The binder covered a patch of loops on the polymer-forming cytoskeletal protein from Sphingomonas, a surface rich in isoleucine and glycine that also carried acidic aspartates.

Target sequence: MTDQAQTLPSAGTFSGIVDGDARVRAGSSLEVKGIIGGDLIVEDGAEVRISGIVDGRVRFDDAKVDITGIVGE

Starting antibody Fv: VH: EVQLVQSGAEVKKPGSSVKVSCKASGGTFSRYDISWVRQAPGQGLEWMGVILIILDLTNYAQKFQGRVTITADESTSTAYMELSSLRSEDTAVYYCARSLGREFTLGYWGQGTLVTVSS VL: NFMLTQPHSVSESPGKTVTISCTRSSGNIGSRSVQWYQQRPGSAPTTVIYENNKRPSGVPDRFSGSIDSSSNSASLTISGLKTEDEADYYCQSLDISLLAMVFGGGTKLTVL

The predicted pose of the binder on its target:
């Protein structure tokens, strides 16, 4: 279940591997350069640049999302 | 259309190294994930490792740790697999394969490179 | 770290249906998708099923894939068997935490 998503750092660059879903919390300004094995959940008010790999979907409503990497869908 | 063309067959002595090339055409090379898979005569497929070119990240099967090196040269759109300290049981056909988007499915395969290790 | 186990061989007559099993040793079969590869003698493998049950363009619809959570396994089903289906078949799944591809041991399909 996505409620068990791993919360990512609120700033800087994440370069690790998450086996399942991951979450970028509101107010974050983060580059995701690592690998997300599931969905990436981006909370409203977050800003994220995805330069790595998201194997699932990137789910967001009112967030700034820039995708230069690889996303599953 | 993505194509993977591998270097030709090689005959090697025990204790030496081999470096097999895998030239990619079509698509954007830097977005590729290239795996190397080998198959000994009469045996199944054995995964050796992968390079995630966009991340400049390699990962190897535990069996090959310390003996295998996988690299990529973006300027020539070519991936390489080097296997050192060769033994007779390393005689196999070596394949490169491109992972497709979701689930890292191996959608495109090179033609294979026979490496024979004989004393 | 898990293994995928396949029968060593299966056989069936032309026109009939065969099912090749792929059992996962630990963790859930459904946690990552299962792929199936066909390898004819002297050739590189080709994909016949990806994402559990999807066929690449050019693969006949008589090839189908499924998973079964209760037996922790995947299956490749080939209906209307033809002599050209005689090949080795491998299942494969990803261990994302190790970034490792896990192959089954392979199944030789004979069409008698």
């Amino acid at each position: 279940m996505t409620d068990q998503a791993q919360t990512l750092p609120s700033a800087g660059t994440f370069s690790g591997i998450v086996d399942g879903d991951a979450r970028v919390r509101a107010g974050s300004s983060l580059e995701v350069k690592g690998i997300i094995g599931g969905d990436l959940i981006v909370e409203d008010g977050a800003e994220v640049r995805i330069s790595g790999i998201v194997d699932g979907r990137v789910r967001f409503d009112d967030a700034k999302v820039d995708i230069t990497g690889i996303v599953g869908e | 259309e993505v194509q993977l063309v591998q270097s030709g067959a090689e005959v090697k002595k025990p204790g030496s190294s081999v470096k097999v090339s895998c030239k990619a055409s079509g698509g954007t090379f830097s977005r590729y994930d290239i795996s190397w898979v080998r198959q000994a005569p009469g045996q199944g497929l054995e995964w050796m490792g992968v390079i995630l070119i966009i991340l400049d990240l390699t990962n190897y099967a535990q069996k090959f740790q310390g003996r295998v090196t996988i690299t990529a040269d973006e300027s020539t759109s070519t991936a390489y697999m080097e296997l050192s300290s060769l033994r007779s049981e390393d005689t196999a056909v070596y394949y490169c394969a491109r992972s497709l988007g979701r689930e890292f499915t191996l959608g495109y395969w090179g033609q294979g490179t026979l490496v024979t290790v004989s004393s | 770290n898990f293994m995928l186990t396949q029968p060593h061989s299966v056989s069936e007559s032309p026109g009939k249906t065969v099912t090749i099993s792929c059992t996962r040793s630990s963790g859930n079969i459904g946690s990552r998708s299962v792929q199936w590869y066909q390898q004819r003698p002297g050739s590189a493998p080709t994909t016949v099923i990806y994402e559990n049950n999807k066929r690449p363009s050019g693969v006949p619809d008589r090839f189908s894939g499924s998973i079964d959570s209760s037996s922790n396994s995947a299956s490749l089903t080939i209906s209307g068997l033809k002599t050209e289906d005689e090949a080795d078949y491998y299942c494969q799944s990803l261990d994302i935490s190790l970034l490792a591809m896990v192959f089954g041991g392979g199944t030789k399909l004979t069409v008698l």

Binder residues are labelled VH or VL and numbered sequentially along each chain. All structures and binding effects here were predicted by computation, not measured in a laboratory.

At the start, VH Ile54, Leu55 and Phe104 gathered around target Ile53, while VL Ile96 and Leu99 met target Ile35. VH Arg31 hydrogen-bonded to the target backbone, and VL Arg32 formed a salt bridge with target Asp55.

## Step 1: CDR-H2 and H3

VH L55I + E103Q increased predicted affinity and became the running best. VH Ile55 kept the leucine's contact with target Ile53 but exchanged Lys33 and Ile35 for Gly52. VH Glu103 had placed a negative charge beside target Asp55; the neutral glutamine lay against target Ile70, and VH Arg102 now paired with Asp55. Relief of repulsion was a plausible cause, though neither mutation was tested alone.

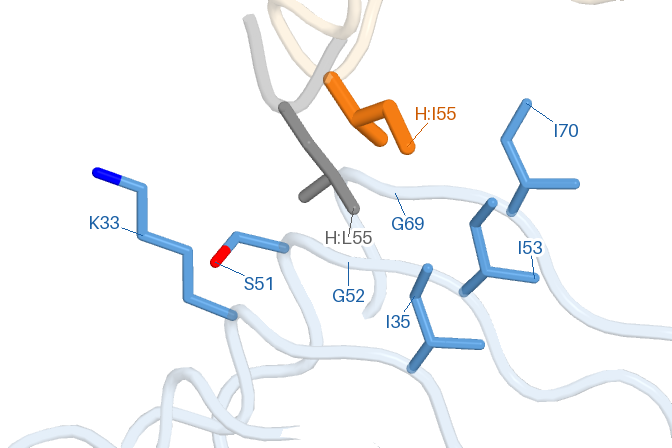
VH L55I near target Ile35, Gly52 and Ile53, with the old side chain gray, the new one orange and target residues blue. Throughout, dashed lines are the polar contacts of just the one model drawn; the text counts only contacts that most of the models share.

## Step 2: CDR-H3, L1 and L3

VH Q103K + VL R32Y + VL S97D was predicted to be severely damaging and was dropped. The variant could not be placed reliably on the target. VL Arg32 had formed salt bridges with target Asp19 and Asp55, which tyrosine cannot do, so the lost charge was a likely contributor.

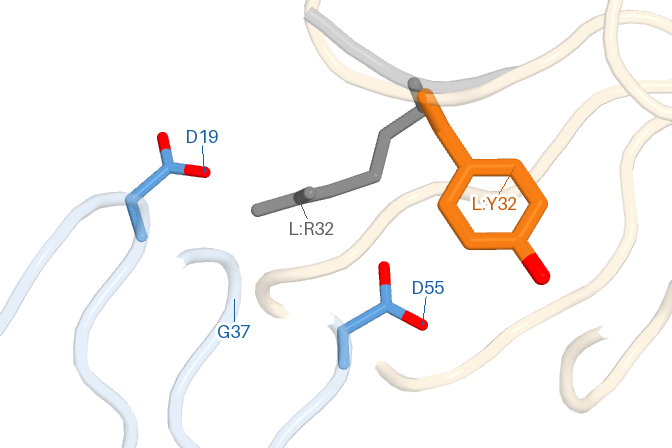
VL R32Y, overlaid on the earlier pose, with target Asp19, Gly37 and Asp55.

## Step 3: CDR-L3

With VL I96L alone, predicted affinity increased, and the mutation was kept. Both side chains touched target Ile17 and Asp19, and some contacts elsewhere disappeared, so the contacts did not explain the gain. Leucine branches farther from the backbone and may have fitted more comfortably.

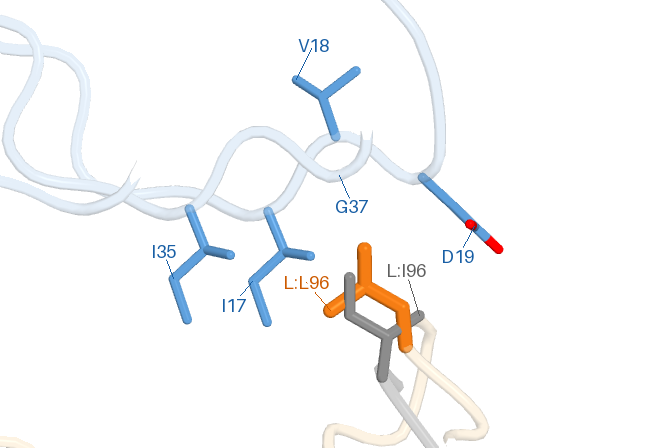
VL I96L beside target Ile17, Asp19 and Ile35.

## Step 4: CDR-L1

VL R32S sharply decreased predicted affinity and was rejected. No dependable binding arrangement emerged. Short, neutral serine presumably could not replace the arginine's salt bridges to target Asp19 and Asp55 or its hydrogen bond to the Gly37 backbone. This step isolated the arginine's importance.

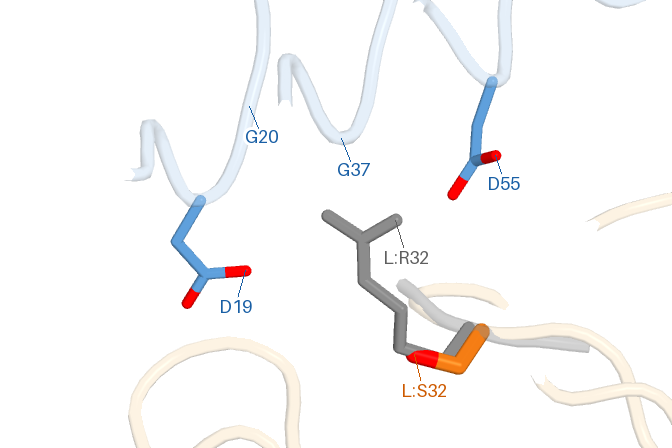
VL R32S with target Asp19, Gly37 and Asp55.

## Step 5: CDR-H1 and L1

VH T28I + VH D33N + VL S33P was predicted to be tolerated, leaving the running best in place. None of these positions engaged the target steadily, before or after. Elsewhere, CDR-H3 gained contacts with target Asp55 while contacts with Ile53 and Asp19 were lost, perhaps cancelling out.

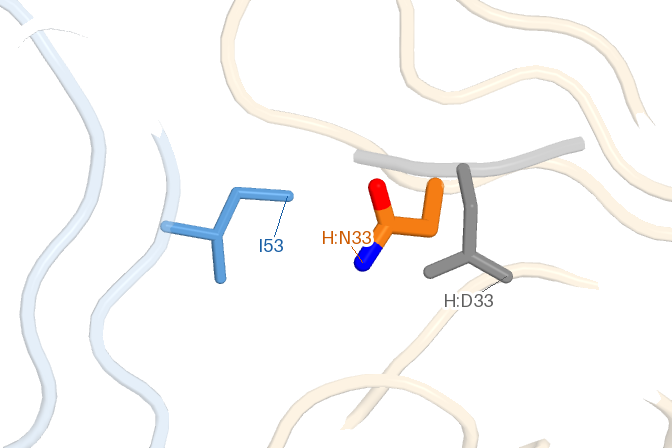
VH D33N near target Ile53.

## Step 6: CDR-L1

VL S33P by itself left predicted affinity essentially unchanged and was not kept. Although next to VL Arg32, neither serine nor proline made lasting contact with the target.

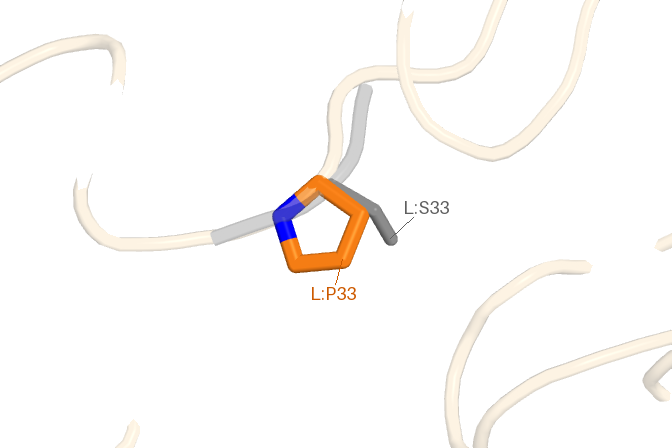
VL S33P, with no target residue close enough to show.

## Step 7: CDR-H1, H3 and L3

VH D33N + VH G101R + VL M101Y was predicted to be advantageous and became the running best. None of the old residues had held the target, and of the new ones only VH Asn33 grazed it, at Ile53. However, VH Leu52 gained packing against target Ile35, and VH Ile54 against Ile53, while some VL contacts lapsed. The benefit may have been indirect, through loop shape or a more positive charge near the target's aspartates.

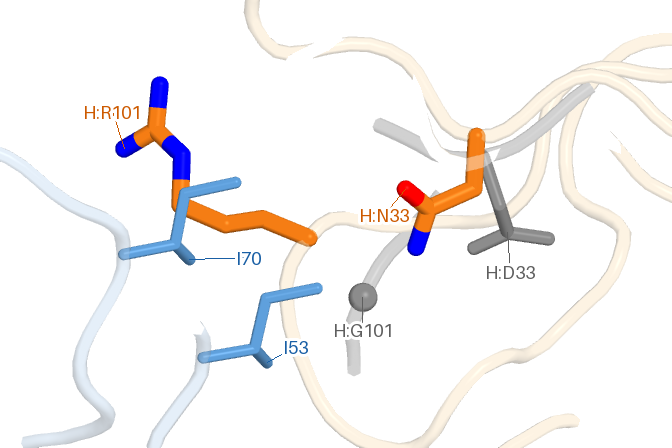
VH G101R + D33N near target Ile53 and Ile70, with the old binder overlaid on the new pose.

## Step 8: CDR-H2 and H3

Predicted affinity decreased with VH L52F + R102K, so both were discarded. VH Leu52 had spanned target Ile35 and Ile53, whereas phenylalanine met only Ile53. VH Lys102 hydrogen-bonded to the backbone of target Asp55, a residue the arginine had only brushed in the running best. Poorer hydrophobic fit may have outweighed that bond.

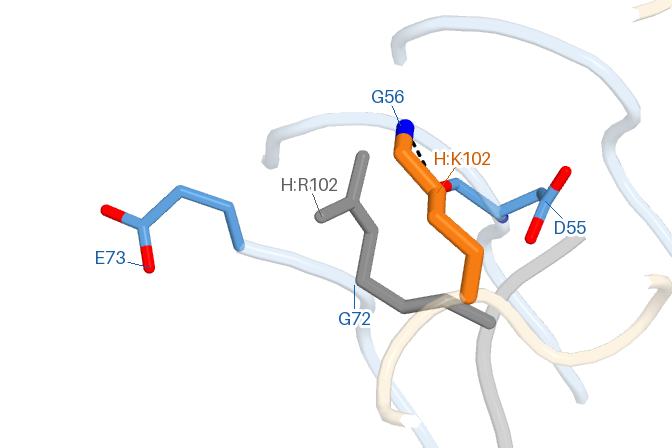
VH R102K near target Asp55 and Glu73.

## Step 9: CDR-L1

VL N28S + G30T + S33P was predicted to be neutral, and the running best stood. These positions made no persistent target contact in either design, which probably explained their tolerance.

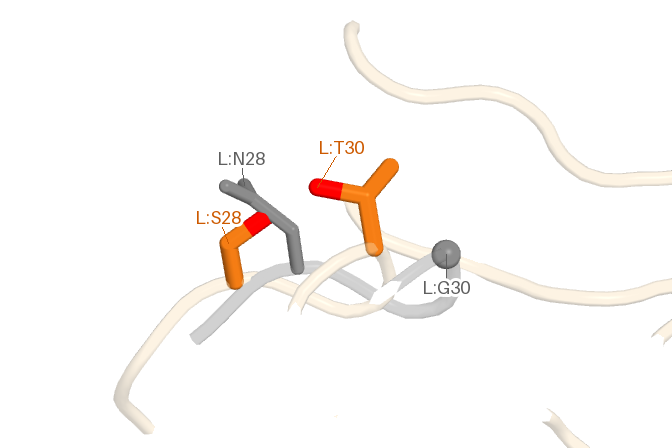
VL N28S + G30T, with no target residue near enough to draw.

## Step 10: CDR-H2 and L3

VH I54R + VL L96I decreased predicted affinity and was set aside. VH Arg54 hydrogen-bonded to the backbone of target Thr68 but gave up packing on Ile53, and VH Arg31 lost its hold on target Gly69 and Ile70. VL Ile96 left target Ile17 for Ile35 and Gly37, reversing the favorable mutation of step 3. Either change could have contributed.

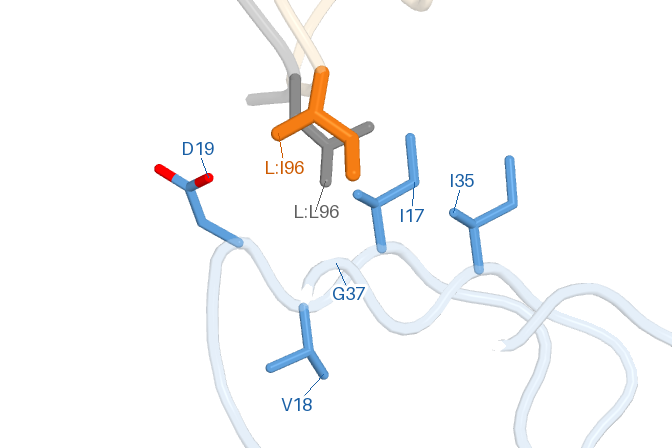
VL L96I with target Ile17, Asp19, Ile35 and Gly37.

## Step 11: CDR-H2 and H3

VH L52Y + R101W + F104Y was predicted to be damaging and was not adopted. VH Tyr52 retained the leucine's partners, and VH Trp101 made no stable contact. VH Phe104 had covered target Ile35, Ile53 and Asp55, but tyrosine kept only Asp55. Its hydroxyl may have suited the hydrophobic patch poorly.

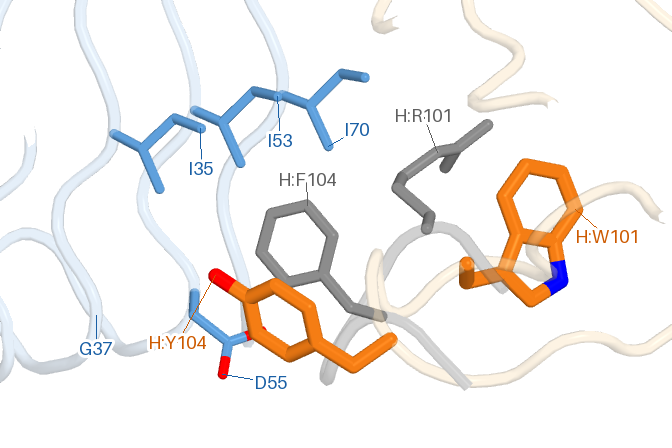
VH F104Y + R101W with target Ile35, Ile53 and Asp55.

## Step 12: CDR-H2, H3 and L3

A large decrease in predicted affinity ruled out VH L52W + VH Q103R + VL L96I. VH Trp52 traded target Ile35 for Ile70, VH Arg103 lost the glutamine's backbone hydrogen bond with target Asp55, and VL Ile96 again left target Ile17. The bulky tryptophan may also have displaced its neighbors, since VH Arg31 and Ile54 lost contacts.

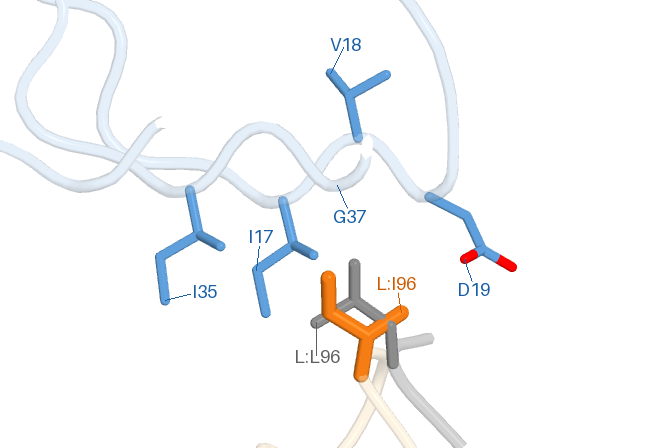
VL L96I beside target Ile17, Asp19 and Ile35.

## Step 13: CDR-H2, H3 and L3

VH L52N + VH R102T + VL L96A was predicted to be strongly damaging and was dropped. The modelled complex was too uncertain to assign contacts. The leucines had together covered target Ile17, Ile35 and Ile53, and polar asparagine and small alanine probably could not supply that packing.

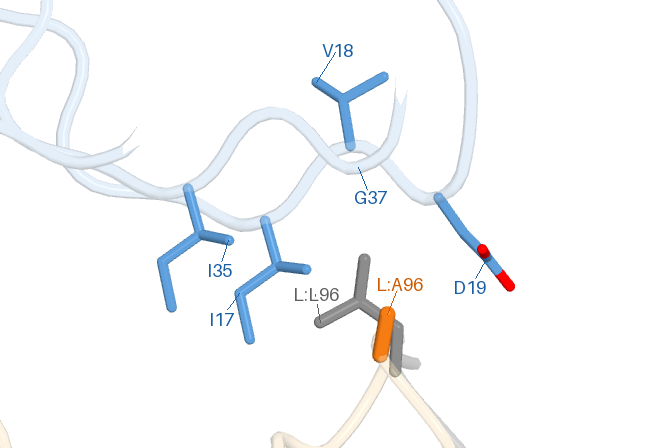
VL L96A, superimposed on the earlier pose, with target Ile17, Asp19 and Ile35.

## Step 14: CDR-H3 and L3

VH S99D + VL L94I + VL A100V increased predicted affinity and was carried forward. None of these positions touched the target consistently, before or after. VL Arg32 regained its salt bridge to target Asp19, and VH Gln103 replaced VH Phe104 in packing against target Asp55. The mutations may have adjusted the contacting loops, but their separate roles were unresolved.

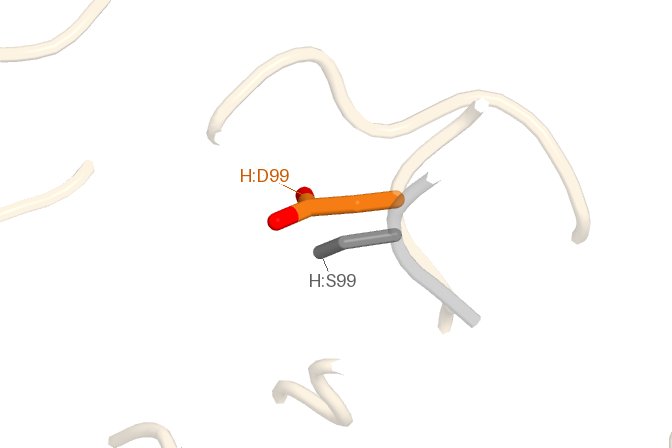
VH S99D, with no target residue within drawing range.

## Step 15: CDR-H2 and L3

With VH I55F + VL L96I, predicted affinity decreased steeply, and the running best stayed. VH Phe55 added target Gly34 and Ile53 to the isoleucine's contacts, while VL Ile96 lost target Ile17 once more. Wider contact need not mean better fit: the ring may have crowded the surface, compounding the VL reversion.

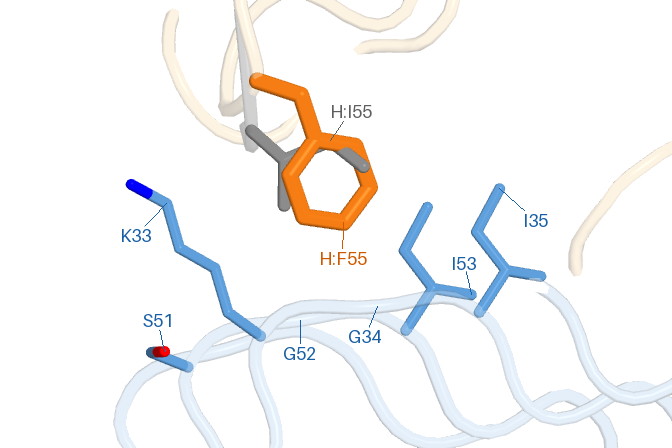
VH I55F against target Lys33, Gly34, Ile35, Gly52 and Ile53.

## Step 16: CDR-H2, H3 and L1

VH L52F + VH Q103N + VL R32Y was predicted to be highly damaging and was rejected. VH Phe52 again missed target Ile35, and the shorter VH Asn103 lost target Asp55. VL Tyr32 hydrogen-bonded to target Asp19, but the arginine's salt bridges were gone. Given step 4, that loss probably mattered.

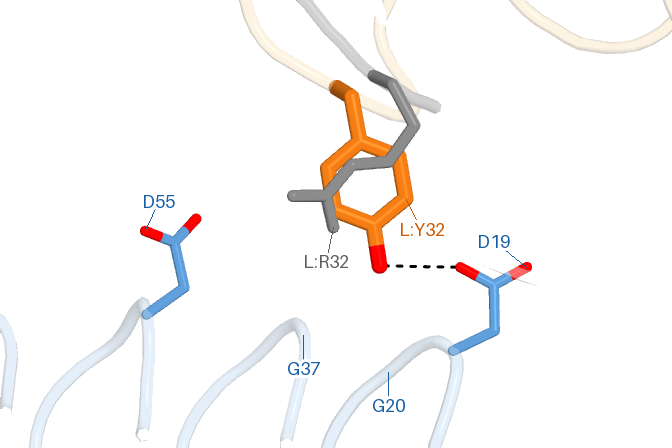
VL R32Y near target Asp19, Gly37 and Asp55.

## The resulting design

The design from step 14 was the best overall, with predicted affinity far above the start. It carried VH D33N + L55I + S99D + G101R + E103Q and VL L94I + I96L + A100V + M101Y.

Final sequence: VH: EVQLVQSGAEVKKPGSSVKVSCKASGGTFSRYNISWVRQAPGQGLEWMGVILIIIDLTNYAQKFQGRVTITADESTSTAYMELSSLRSEDTAVYYCARDLRRQFTLGYWGQGTLVTVSS VL: NFMLTQPHSVSESPGKTVTISCTRSSGNIGSRSVQWYQQRPGSAPTTVIYENNKRPSGVPDRFSGSIDSSSNSASLTISGLKTEDEADYYCQSIDLSLLVYVFGGGTKLTVL

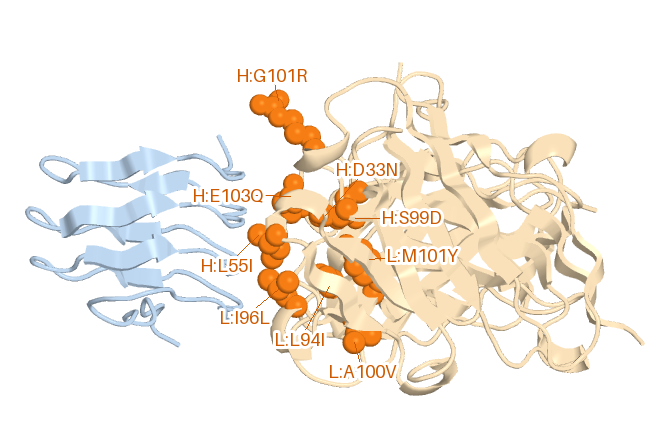
The whole final complex, with the target pale blue, the binder pale orange and side chains that differ from the start as orange spheres.

## What this target wants

The predictions favored arginine at VL 32, reaching target Asp19, Asp55 and the Gly37 backbone, and leucine over isoleucine at VL 96, beside target Ile17. Single mutations supported both preferences.

Combined mutations suggested the rest: medium aliphatic side chains at VH 52, 54 and 55, plus phenylalanine at VH 104, over target Ile35, Ile53 and Ile70, and neutral glutamine at VH 103 beside target Asp55. VH Arg31 and Arg102 completed the modelled interface, and positions outside it appeared able to help indirectly.

The predictions disfavored removing VL Arg32, as well as combinations that put aromatic or polar residues at those CDR-H2 positions. They also suggested keeping negative charge away from VH 103.